Q: What surface does this antibody Fv cover on its target, a DUF3861 domain-containing protein from Hyphomicrobiales?

Target: MPHLYHLSLKHLADQKGNSVGEIVCEFDFHNHDDLAKIIQKAKDNGVVPESEVFEFCLGLKLLTEVAMKHRDEPEFAEFFPHLGTFIRAIKAPRIQ

Starting heavy and light chains: VH: EVQLQQSGPVLVKPGASVKISCKASGYDFIYYNIHWVRQSNGKSLEWIGRIIPDIGETSYKHNFKDKASLTVDKSSSTAYMELHSLTSEDSAVYYCARTLLFYWGQGTTLTVSS VL: QAVVTQESALTTSPGETVTLTCRSSTGAVIKRYAVNWVQEKPDHLFTGLIAGKNYRNPGVPARFSGSLIGDKAALTITGAQTEDEAIYFCALWSKGRMVFGGGTKLTVL

This is the structural model for those sequences.
């Protein structure tokens, strides 16, 4: 059974710096991976600066899980092998 | 070169089960789905179901939910379809095909005869 | 519940342009062109031709193209050749399921 997560996105400030405070979206989603472990591996691997790891990992996992389920649709079918190759490349063990 | 190599023809009696294999080569097996389709003597094609090899998730045509079971072995890049409780009406040629139906196996003839 | 309808047979001549159509009873072919075109040549030789709007399988001749005409998906063969004589199926992928049309027998005389 996939892991179950909750995500909430709050709009803190507009382009002029004014406070907003609105919830843009809030939803639950499933993912086959333990995201905490994935984030820790990404920190250790150094593919992106640590300050970018959460954005990178979360974005990639959300995109990949959705894309996998749509890859019988032409645009996703064409894209997905490239996405898979990219993910495999950035997850490869580093040999010192 | 992409290839889907299916197991050979099968002759069984009514009530039997059979497992048809589809070995993939020439591409990365887990990046694409496998569909199963049958063709009866009337030349019509009937979609049976699909499997997502990475996660084993399946989708079936309604009348095949209890007839077919789709599985994969990722280590051998092989997809399987098991057909249950066979009757003479299940006699057909069965195909595996990759995502978008671009590449097809050579077909497996199933004959169910008493 | 969707029914996918194709012409049962068409006849053309070498060098002519011929168009095969594929329509869903629900109109689903319009959204994202979730249609796949497949050629069956003699001895049950199946090859996918076109997916979606006009994504051609590598190795399929450029004379094959896909399009949308009204509420129908279309497969056009520009300059038909004798080896194009075959049965052509469309398949609609929608809501996790696939439905095949009845196939069009193309004769090239």
């Amino acid at each position: 059974m996939p892991h179950l997560y909750h995500l909430s996105l709050k709009h803190l400030a507009d382009q002029k710096g004014n406070s907003v405070g609105e919830i843009v979206c809030e939803f639950d989603f499933h993912n086959h991976d333990d995201l905490a472990k994935i984030i820790q591996k990404a920190k250790d691997n150094g593919v992106v600066p640590e300050s970018e790891v959460f954005e990178f990992c979360l974005g990639l996992k959300l995109l990949t899980e959705v894309a996998m389920k749509h890859r019988d649709e032409p645009e996703f079918a064409e894209f997905f092998p490239h996405l898979g190759t990219f993910i495999r490349a950035i997850k490869a063990p580093r040999i010192q | 070169e992409v290839q889907l190599q299916q197991s050979g023809p099968v002759l069984v009696k009514p009530g039997a089960s059979v497992k048809i294999s589809c070995k993939a080569s020439g591409y990365d097996f887990i990046y694409y789905n496998i569909h199963w389709v049958r063709q009866s003597n009337g030349k019509s094609l009937e979609w049976i179901g699909r499997i997502i090899p990475d996660i084993g998730e399946t989708s079936y045509k309604h009348n095949f939910k209890d007839k077919a079971s789709l599985t994969v072995d990722k280590s051998s890049s092989t997809a399987y379809m098991e057909l249950h409780s066979l009757t003479s009406e299940d006699s057909a040629v069965y195909y595996c095909a990759r995502t978008l139906l671009f590449y097809w196996g050579q077909g497996t003839t199933l004959t169910v005869s008493s | 519940q969707a029914v996918v309808t194709q012409e049962s047979a068409l006849t053309t001549s070498p060098g002519e342009t011929v168009t095969l159509t594929c329509r869903s009873s629900t109109g689903a072919v319009i959204k994202r062109y979730a249609v796949n075109w497949v050629q069956e040549k003699p001895d049950h030789l199946f090859t996918g031709l076109i997916a979606g709007k006009n994504y051609r399988n590598p190795g399929v001749p450029a004379r094959f193209s896909g399009s949308l005409i009204g509420d129908k998906a279309a497969l056009t063969i520009t300059g038909a050749q004798t080896e194009d004589e075959a049965i052509y199926f469309c398949a609609l992928w929608s809501k996790g399921r696939m439905v095949f049309g009845g196939g069009t027998k193309l004769t090239v005389l």

A: It covers a patch of helix and loop, mainly from target Met68 to Arg88. Numbering is sequential along each chain, not an antibody scheme. All structures and binding effects here are computed, not measured. Each candidate modifies the baseline, the best design so far.

Q: With light-chain Arg32→Lys, is the binder predicted to become less sticky?

A: No, about equally sticky. Neither side chain at this CDR-L1 position makes steady contact with the target. The baseline stays.

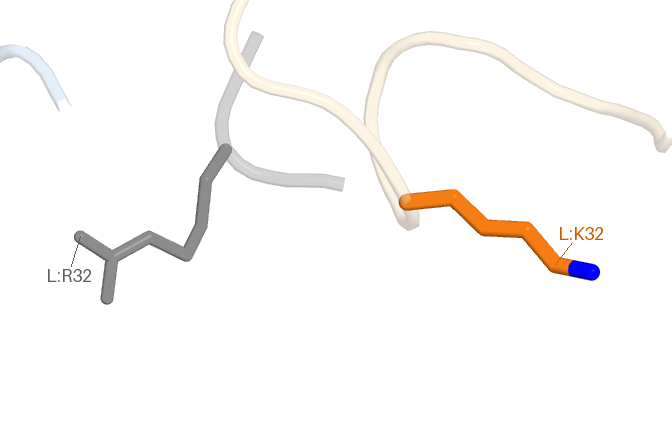
Light-chain Arg32→Lys, with the old side chain gray and the new orange; target residues, blue in close-ups, are too distant to appear. Only one of the repeated predictions is pictured each time, with dashes for its possible hydrogen bonds; some don't hold up in repeat predictions, and the text doesn't count them.

Q: Claim: heavy-chain Ile30→Tyr/light-chain Ala51→Leu is a better predicted binder. Agree or disagree?

A: Disagree; it is far worse, and is dropped. In CDR-H1, Ile30 makes a backbone hydrogen bond to target Arg71, while framework Ala51 grazes target Pro74. Both replacements are bulkier, but the candidate has no reliable pose to show what goes wrong.

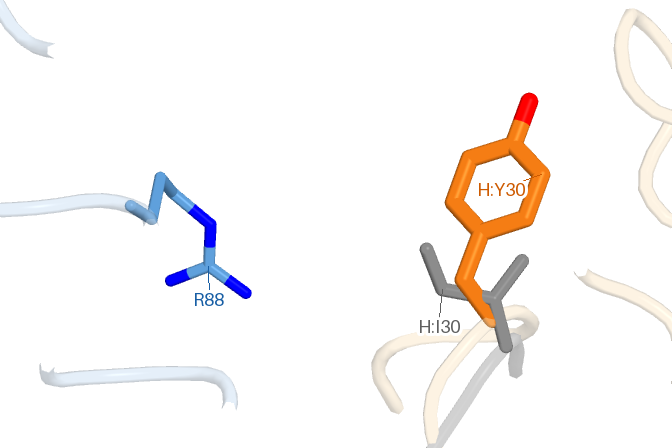
Heavy-chain Ile30→Tyr, with target Arg88.

Q: Would heavy-chain Leu100→Phe/light-chain Tyr55→Phe alter predicted binding?

A: Yes, it is much weaker, so the baseline holds. Leu100 in CDR-H3 rests against target Pro74 and Ala77, and Tyr55 in CDR-L2 against target Glu78. One change adds a ring and the other removes a hydroxyl. With the new pose uncertain, the contacts offer no explanation.

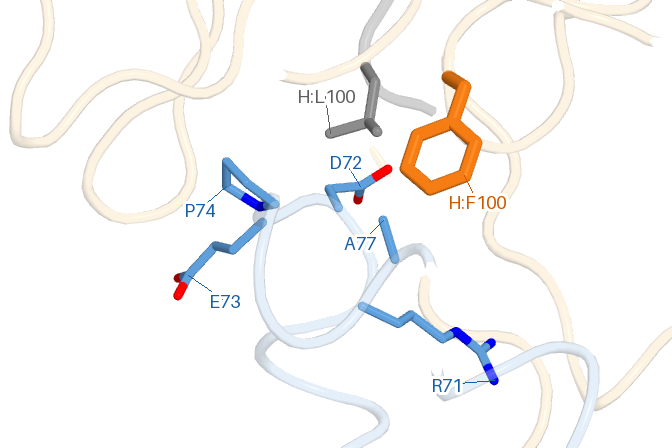
Heavy-chain Leu100→Phe, with target Pro74 and Ala77.

Q: Assess whether light-chain Arg32→Val damages predicted binding.

A: It doesn't; binding is about level, and the baseline stays. Valine also lacks steady target contact, so neither length nor charge appears important here.

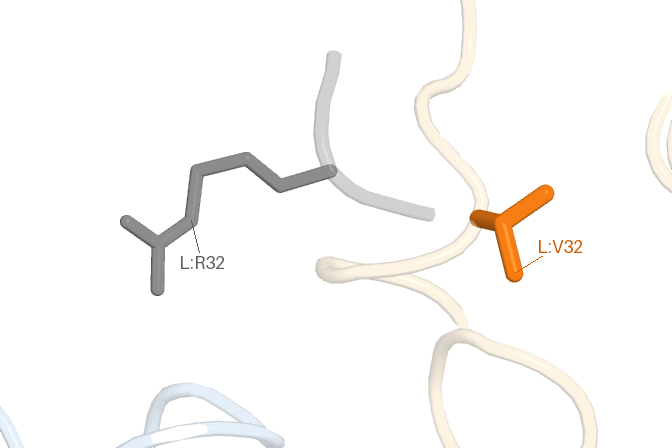
Light-chain Arg32→Val, with no target residue near enough to draw.

Q: Does heavy-chain Tyr31→Asp make the modelled binder less sticky?

A: No, stickier, and it becomes the baseline. This CDR-H1 tyrosine lies against target Phe80, Pro81, Gly84 and Arg88, hydrogen bonding to Arg88 and the Gly84 backbone. Aspartate keeps the Pro81 packing, forms a salt bridge with Arg88 and adds a backbone hydrogen bond to target Arg71. Heavy-chain Asp28 and Ile52 also gain packing on target Arg88 and Lys69, respectively. Pairing charges seems worth more here than the ring's broad coverage.

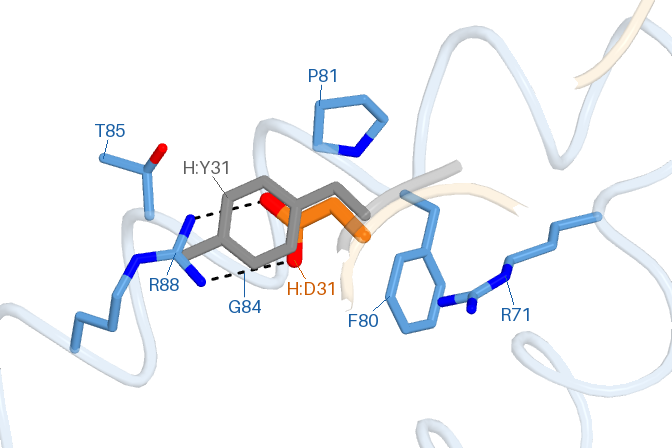
Heavy-chain Tyr31→Asp, with target Arg71, Pro81 and Arg88.

Q: Claim: heavy-chain Ile52→Leu/light-chain Ala34→Phe improves predicted binding. Agree?

A: Disagree; it is about equal and is not kept. In CDR-H2, leucine retains target Met68 but loses Lys69. In CDR-L1, phenylalanine adds target Glu73 to alanine's Pro74 contact. Heavy-chain Tyr32 loses its backbone hydrogen bond to target Arg71. Gains and losses may cancel.

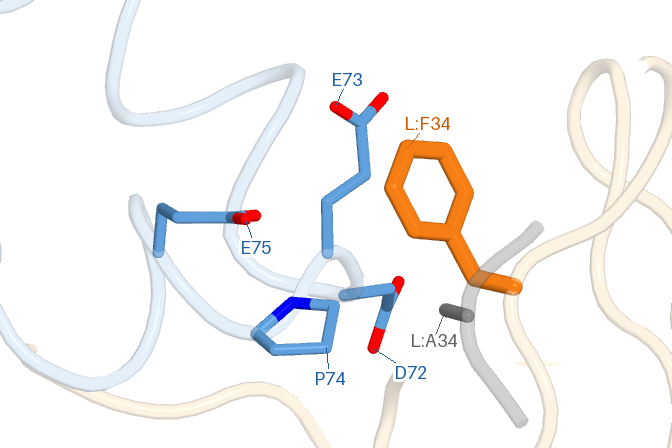
Light-chain Ala34→Phe, with target Glu73 and Pro74.

Q: Would heavy-chain Glu57→Gln/light-chain Gly52→Ile be expected to bind any differently?

A: Yes, far more weakly, and it is set aside. Neutral glutamine in CDR-H2 gives up glutamate's salt bridge with target Lys69. Isoleucine in CDR-L2 presses on target Pro74, which glycine only brushes. Lost charge, added bulk or both could be responsible.

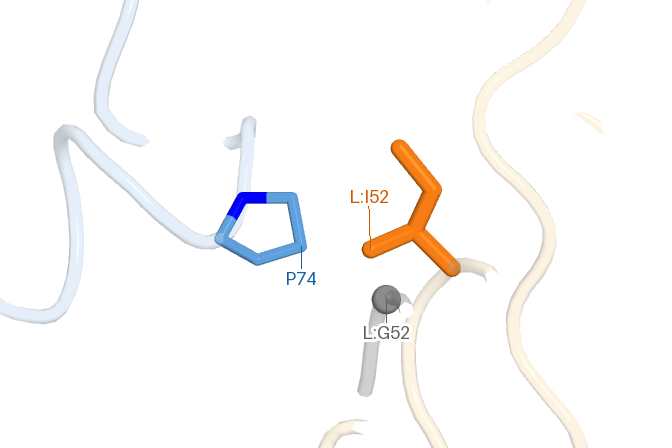
Light-chain Gly52→Ile, with target Pro74.

Q: Assess whether heavy-chain Asn33→Glu/light-chain Tyr55→Asn harms computed binding.

A: It does, severely; the baseline stands. Asn33 in CDR-H1 packs against and hydrogen bonds to target Arg71 and Asp72. Glutamate might be repelled by Asp72, while shortening Tyr55 might forfeit target Glu78. No dependable pose emerges to check either idea.

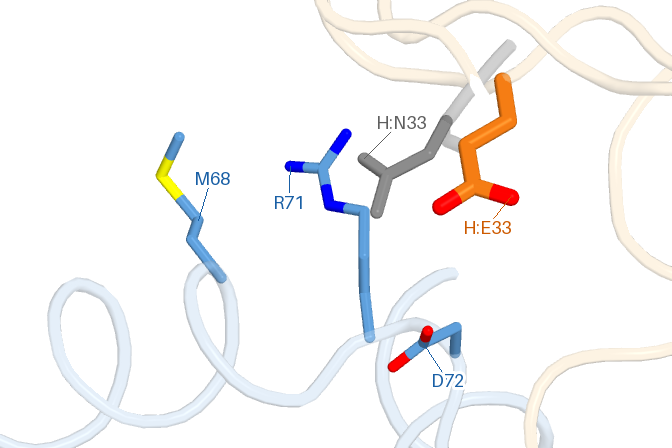
Heavy-chain Asn33→Glu, with target Arg71 and Asp72.

Q: With heavy-chain Thr99→Gln/light-chain Trp93→Lys, does predicted stickiness fall?

A: Yes, so neither is kept. In CDR-H3, threonine skims the target, whereas glutamine packs on target Arg71 and hydrogen bonds to its backbone. In CDR-L3, lysine hardly reaches target Asp72, where tryptophan packs. Other contacts shift both ways, and heavy-chain Arg50 loses its salt bridge to Asp72. Disturbing that aspartate's surroundings may outweigh the gains.

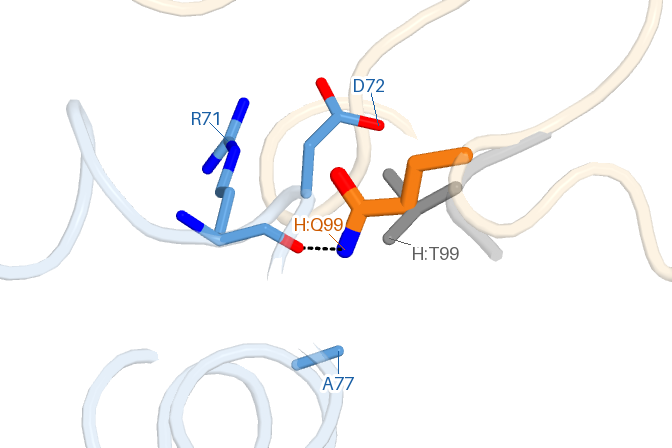
Heavy-chain Thr99→Gln, with target Arg71, Asp72 and Ala77.

Q: Claim: light-chain Gly52→Tyr beats the baseline in predicted binding. Agree?

A: Disagree; it is worse, and glycine stays. Tyrosine packs on target Pro74, but heavy-chain Leu100 loses that proline and light-chain Tyr55 loses target Glu78. Bulk here seems to displace useful neighbors, which is also compatible with the isoleucine result.

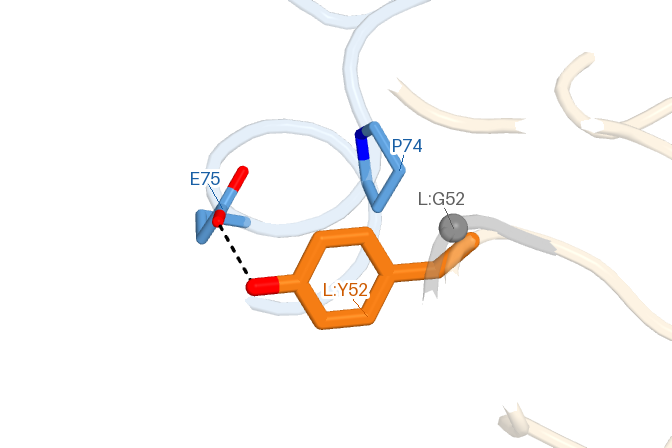
Light-chain Gly52→Tyr, with target Pro74 and Glu75.

Q: Would light-chain Ala34→Thr/Tyr55→Leu shift the modelled binding?

A: Yes, it is stronger, and both changes enter the baseline. Threonine keeps alanine's contact with target Pro74. Leucine retains target Glu78 and reaches Pro74 too. Closer nonpolar packing around the proline ring is a plausible reason, though neither change can be credited alone.

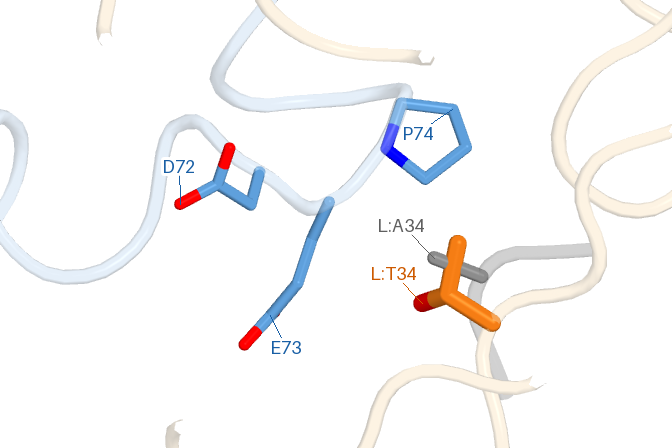
Light-chain Ala34→Thr, with target Asp72, Glu73 and Pro74.

Q: Assess whether heavy-chain Asp31→Ser damages predicted binding.

A: It does, so aspartate stays. Serine keeps the backbone hydrogen bond to target Arg71 but loses the Arg88 salt bridge and Pro81 packing. Heavy-chain Asp28 also stops packing on Arg88. Since aspartate beats both tyrosine and serine, its charge probably matters more than smallness alone.

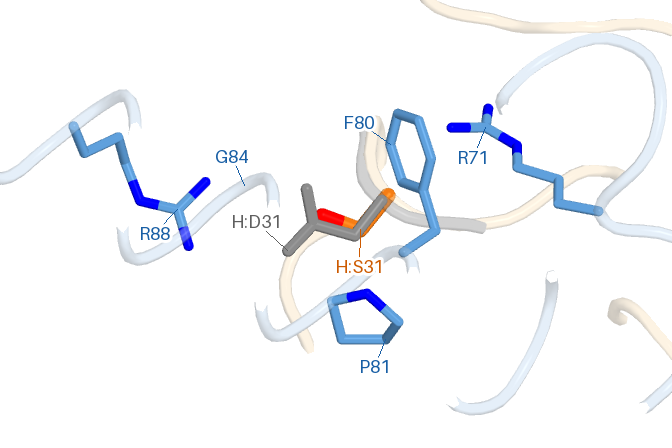
Heavy-chain Asp31→Ser, with target Arg71, Pro81 and Arg88.

Q: Is the heavy-chain Asp54→Glu/Leu100→Gly candidate expected to be less sticky?

A: Yes, much less, and it is dropped. In CDR-H2, the longer glutamate still touches target Met68 but misses aspartate's salt bridge to Arg71. Glycine gives up leucine's packing on target Pro74 and Ala77. Heavy-chain Ile55 gains target Lys69, apparently too little to compensate.

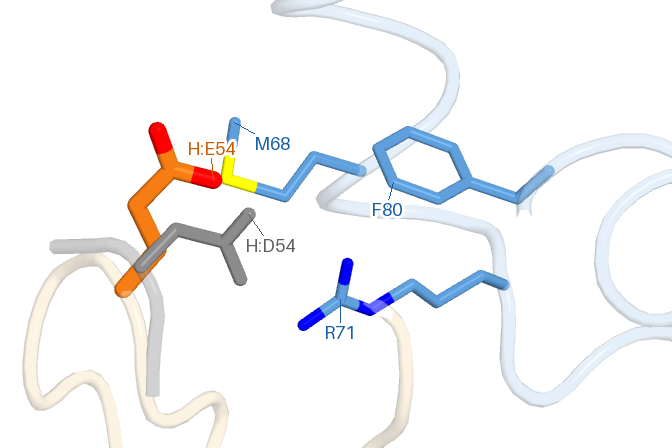
Heavy-chain Asp54→Glu, with target Met68, Arg71 and Phe80.

Q: Claim: heavy-chain Asn33→Tyr is a better predicted binder. Agree?

A: Disagree; it is far worse, and asparagine stays. As with the glutamate candidate, there is no trustworthy pose. A compact amide that bonds to both target Arg71 and Asp72 may be hard to replace with anything larger.

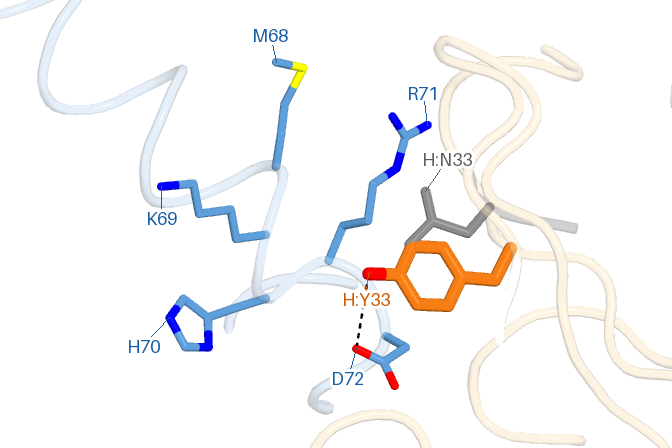
Heavy-chain Asn33→Tyr, with target Met68, Arg71 and Asp72.

Q: Would heavy-chain Ile55→Tyr/Leu100→Lys make a difference to computed binding?

A: Yes, it is much weaker, leaving the baseline in place. Tyrosine in CDR-H2 keeps isoleucine's contacts with target His32 and Met68. Lysine keeps target Ala77 and forms a salt bridge with Glu78, but loses Pro74. Heavy-chain Ile52 and Glu57 both lose target Lys69, and heavy-chain Tyr32 loses its hydrogen bond to target Arg71. The new charge pair seems unable to offset this.

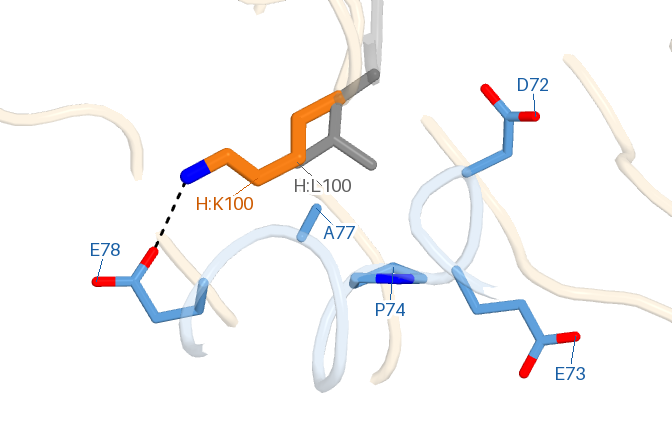
Heavy-chain Leu100→Lys, with target Pro74, Ala77 and Glu78.

Q: Assess whether heavy-chain Leu100→Gln hurts predicted binding.

A: It does, and leucine stays. Glutamine holds target Ala77 but loses Pro74. This single change suggests that leucine's nonpolar, branched shape suits the spot, consistent with the paired phenylalanine, glycine and lysine candidates.

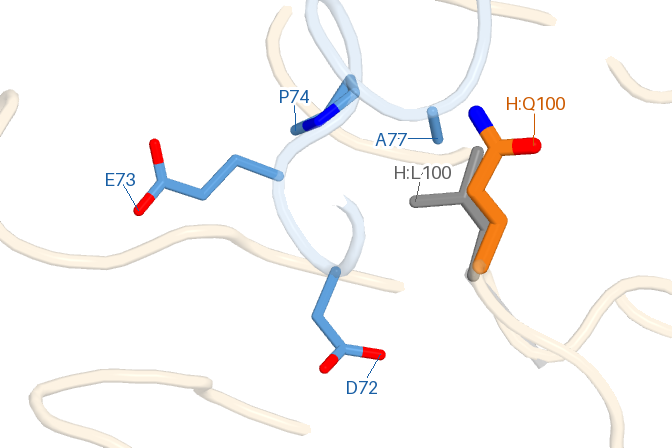
Heavy-chain Leu100→Gln, with target Pro74 and Ala77.

Q: Which design is best overall?

A: The one carrying heavy-chain Tyr31→Asp and light-chain Ala34→Thr/Tyr55→Leu. It is predicted to bind far better than the start, with moderate confidence in its interface.

Final chains: VH: EVQLQQSGPVLVKPGASVKISCKASGYDFIDYNIHWVRQSNGKSLEWIGRIIPDIGETSYKHNFKDKASLTVDKSSSTAYMELHSLTSEDSAVYYCARTLLFYWGQGTTLTVSS VL: QAVVTQESALTTSPGETVTLTCRSSTGAVIKRYTVNWVQEKPDHLFTGLIAGKNLRNPGVPARFSGSLIGDKAALTITGAQTEDEAIYFCALWSKGRMVFGGGTKLTVL

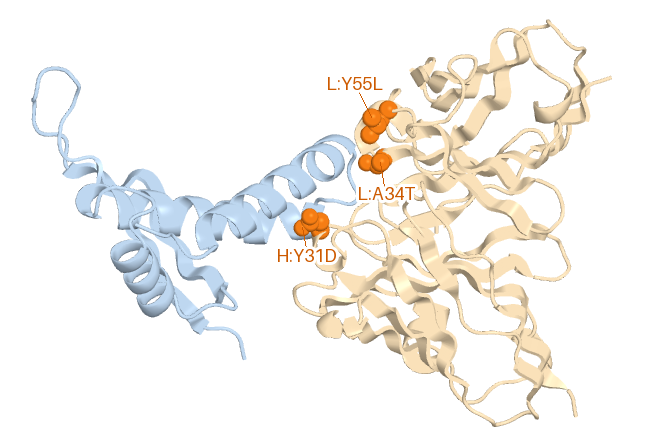
The final complex, with the target pale blue, the binder pale orange and side chains that differ from the start as orange spheres.

Q: What does this target want from a binder?

A: The predictions favor acids facing its basic residues: heavy-chain Asp28 and Asp31 at target Arg88, Asp54 at Arg71, and Glu57 at Lys69. Support is clearest for Asp31. They favor compact, polar heavy-chain Asn33 between target Arg71 and Asp72, with heavy-chain His35 and Arg50 and light-chain Trp93 around that aspartate.

Packing completes the modelled interface. Heavy-chain Ile52 and Ile55 cover target Met68, while modest side chains surround target Pro74: heavy-chain Leu100 and light-chain Thr34 and Leu55. Light-chain position 32 appears tolerant.

The predictions argue against bulk at heavy-chain 33 or light-chain 52, a polar replacement for heavy-chain Leu100, and new contacts that come at the cost of established ones.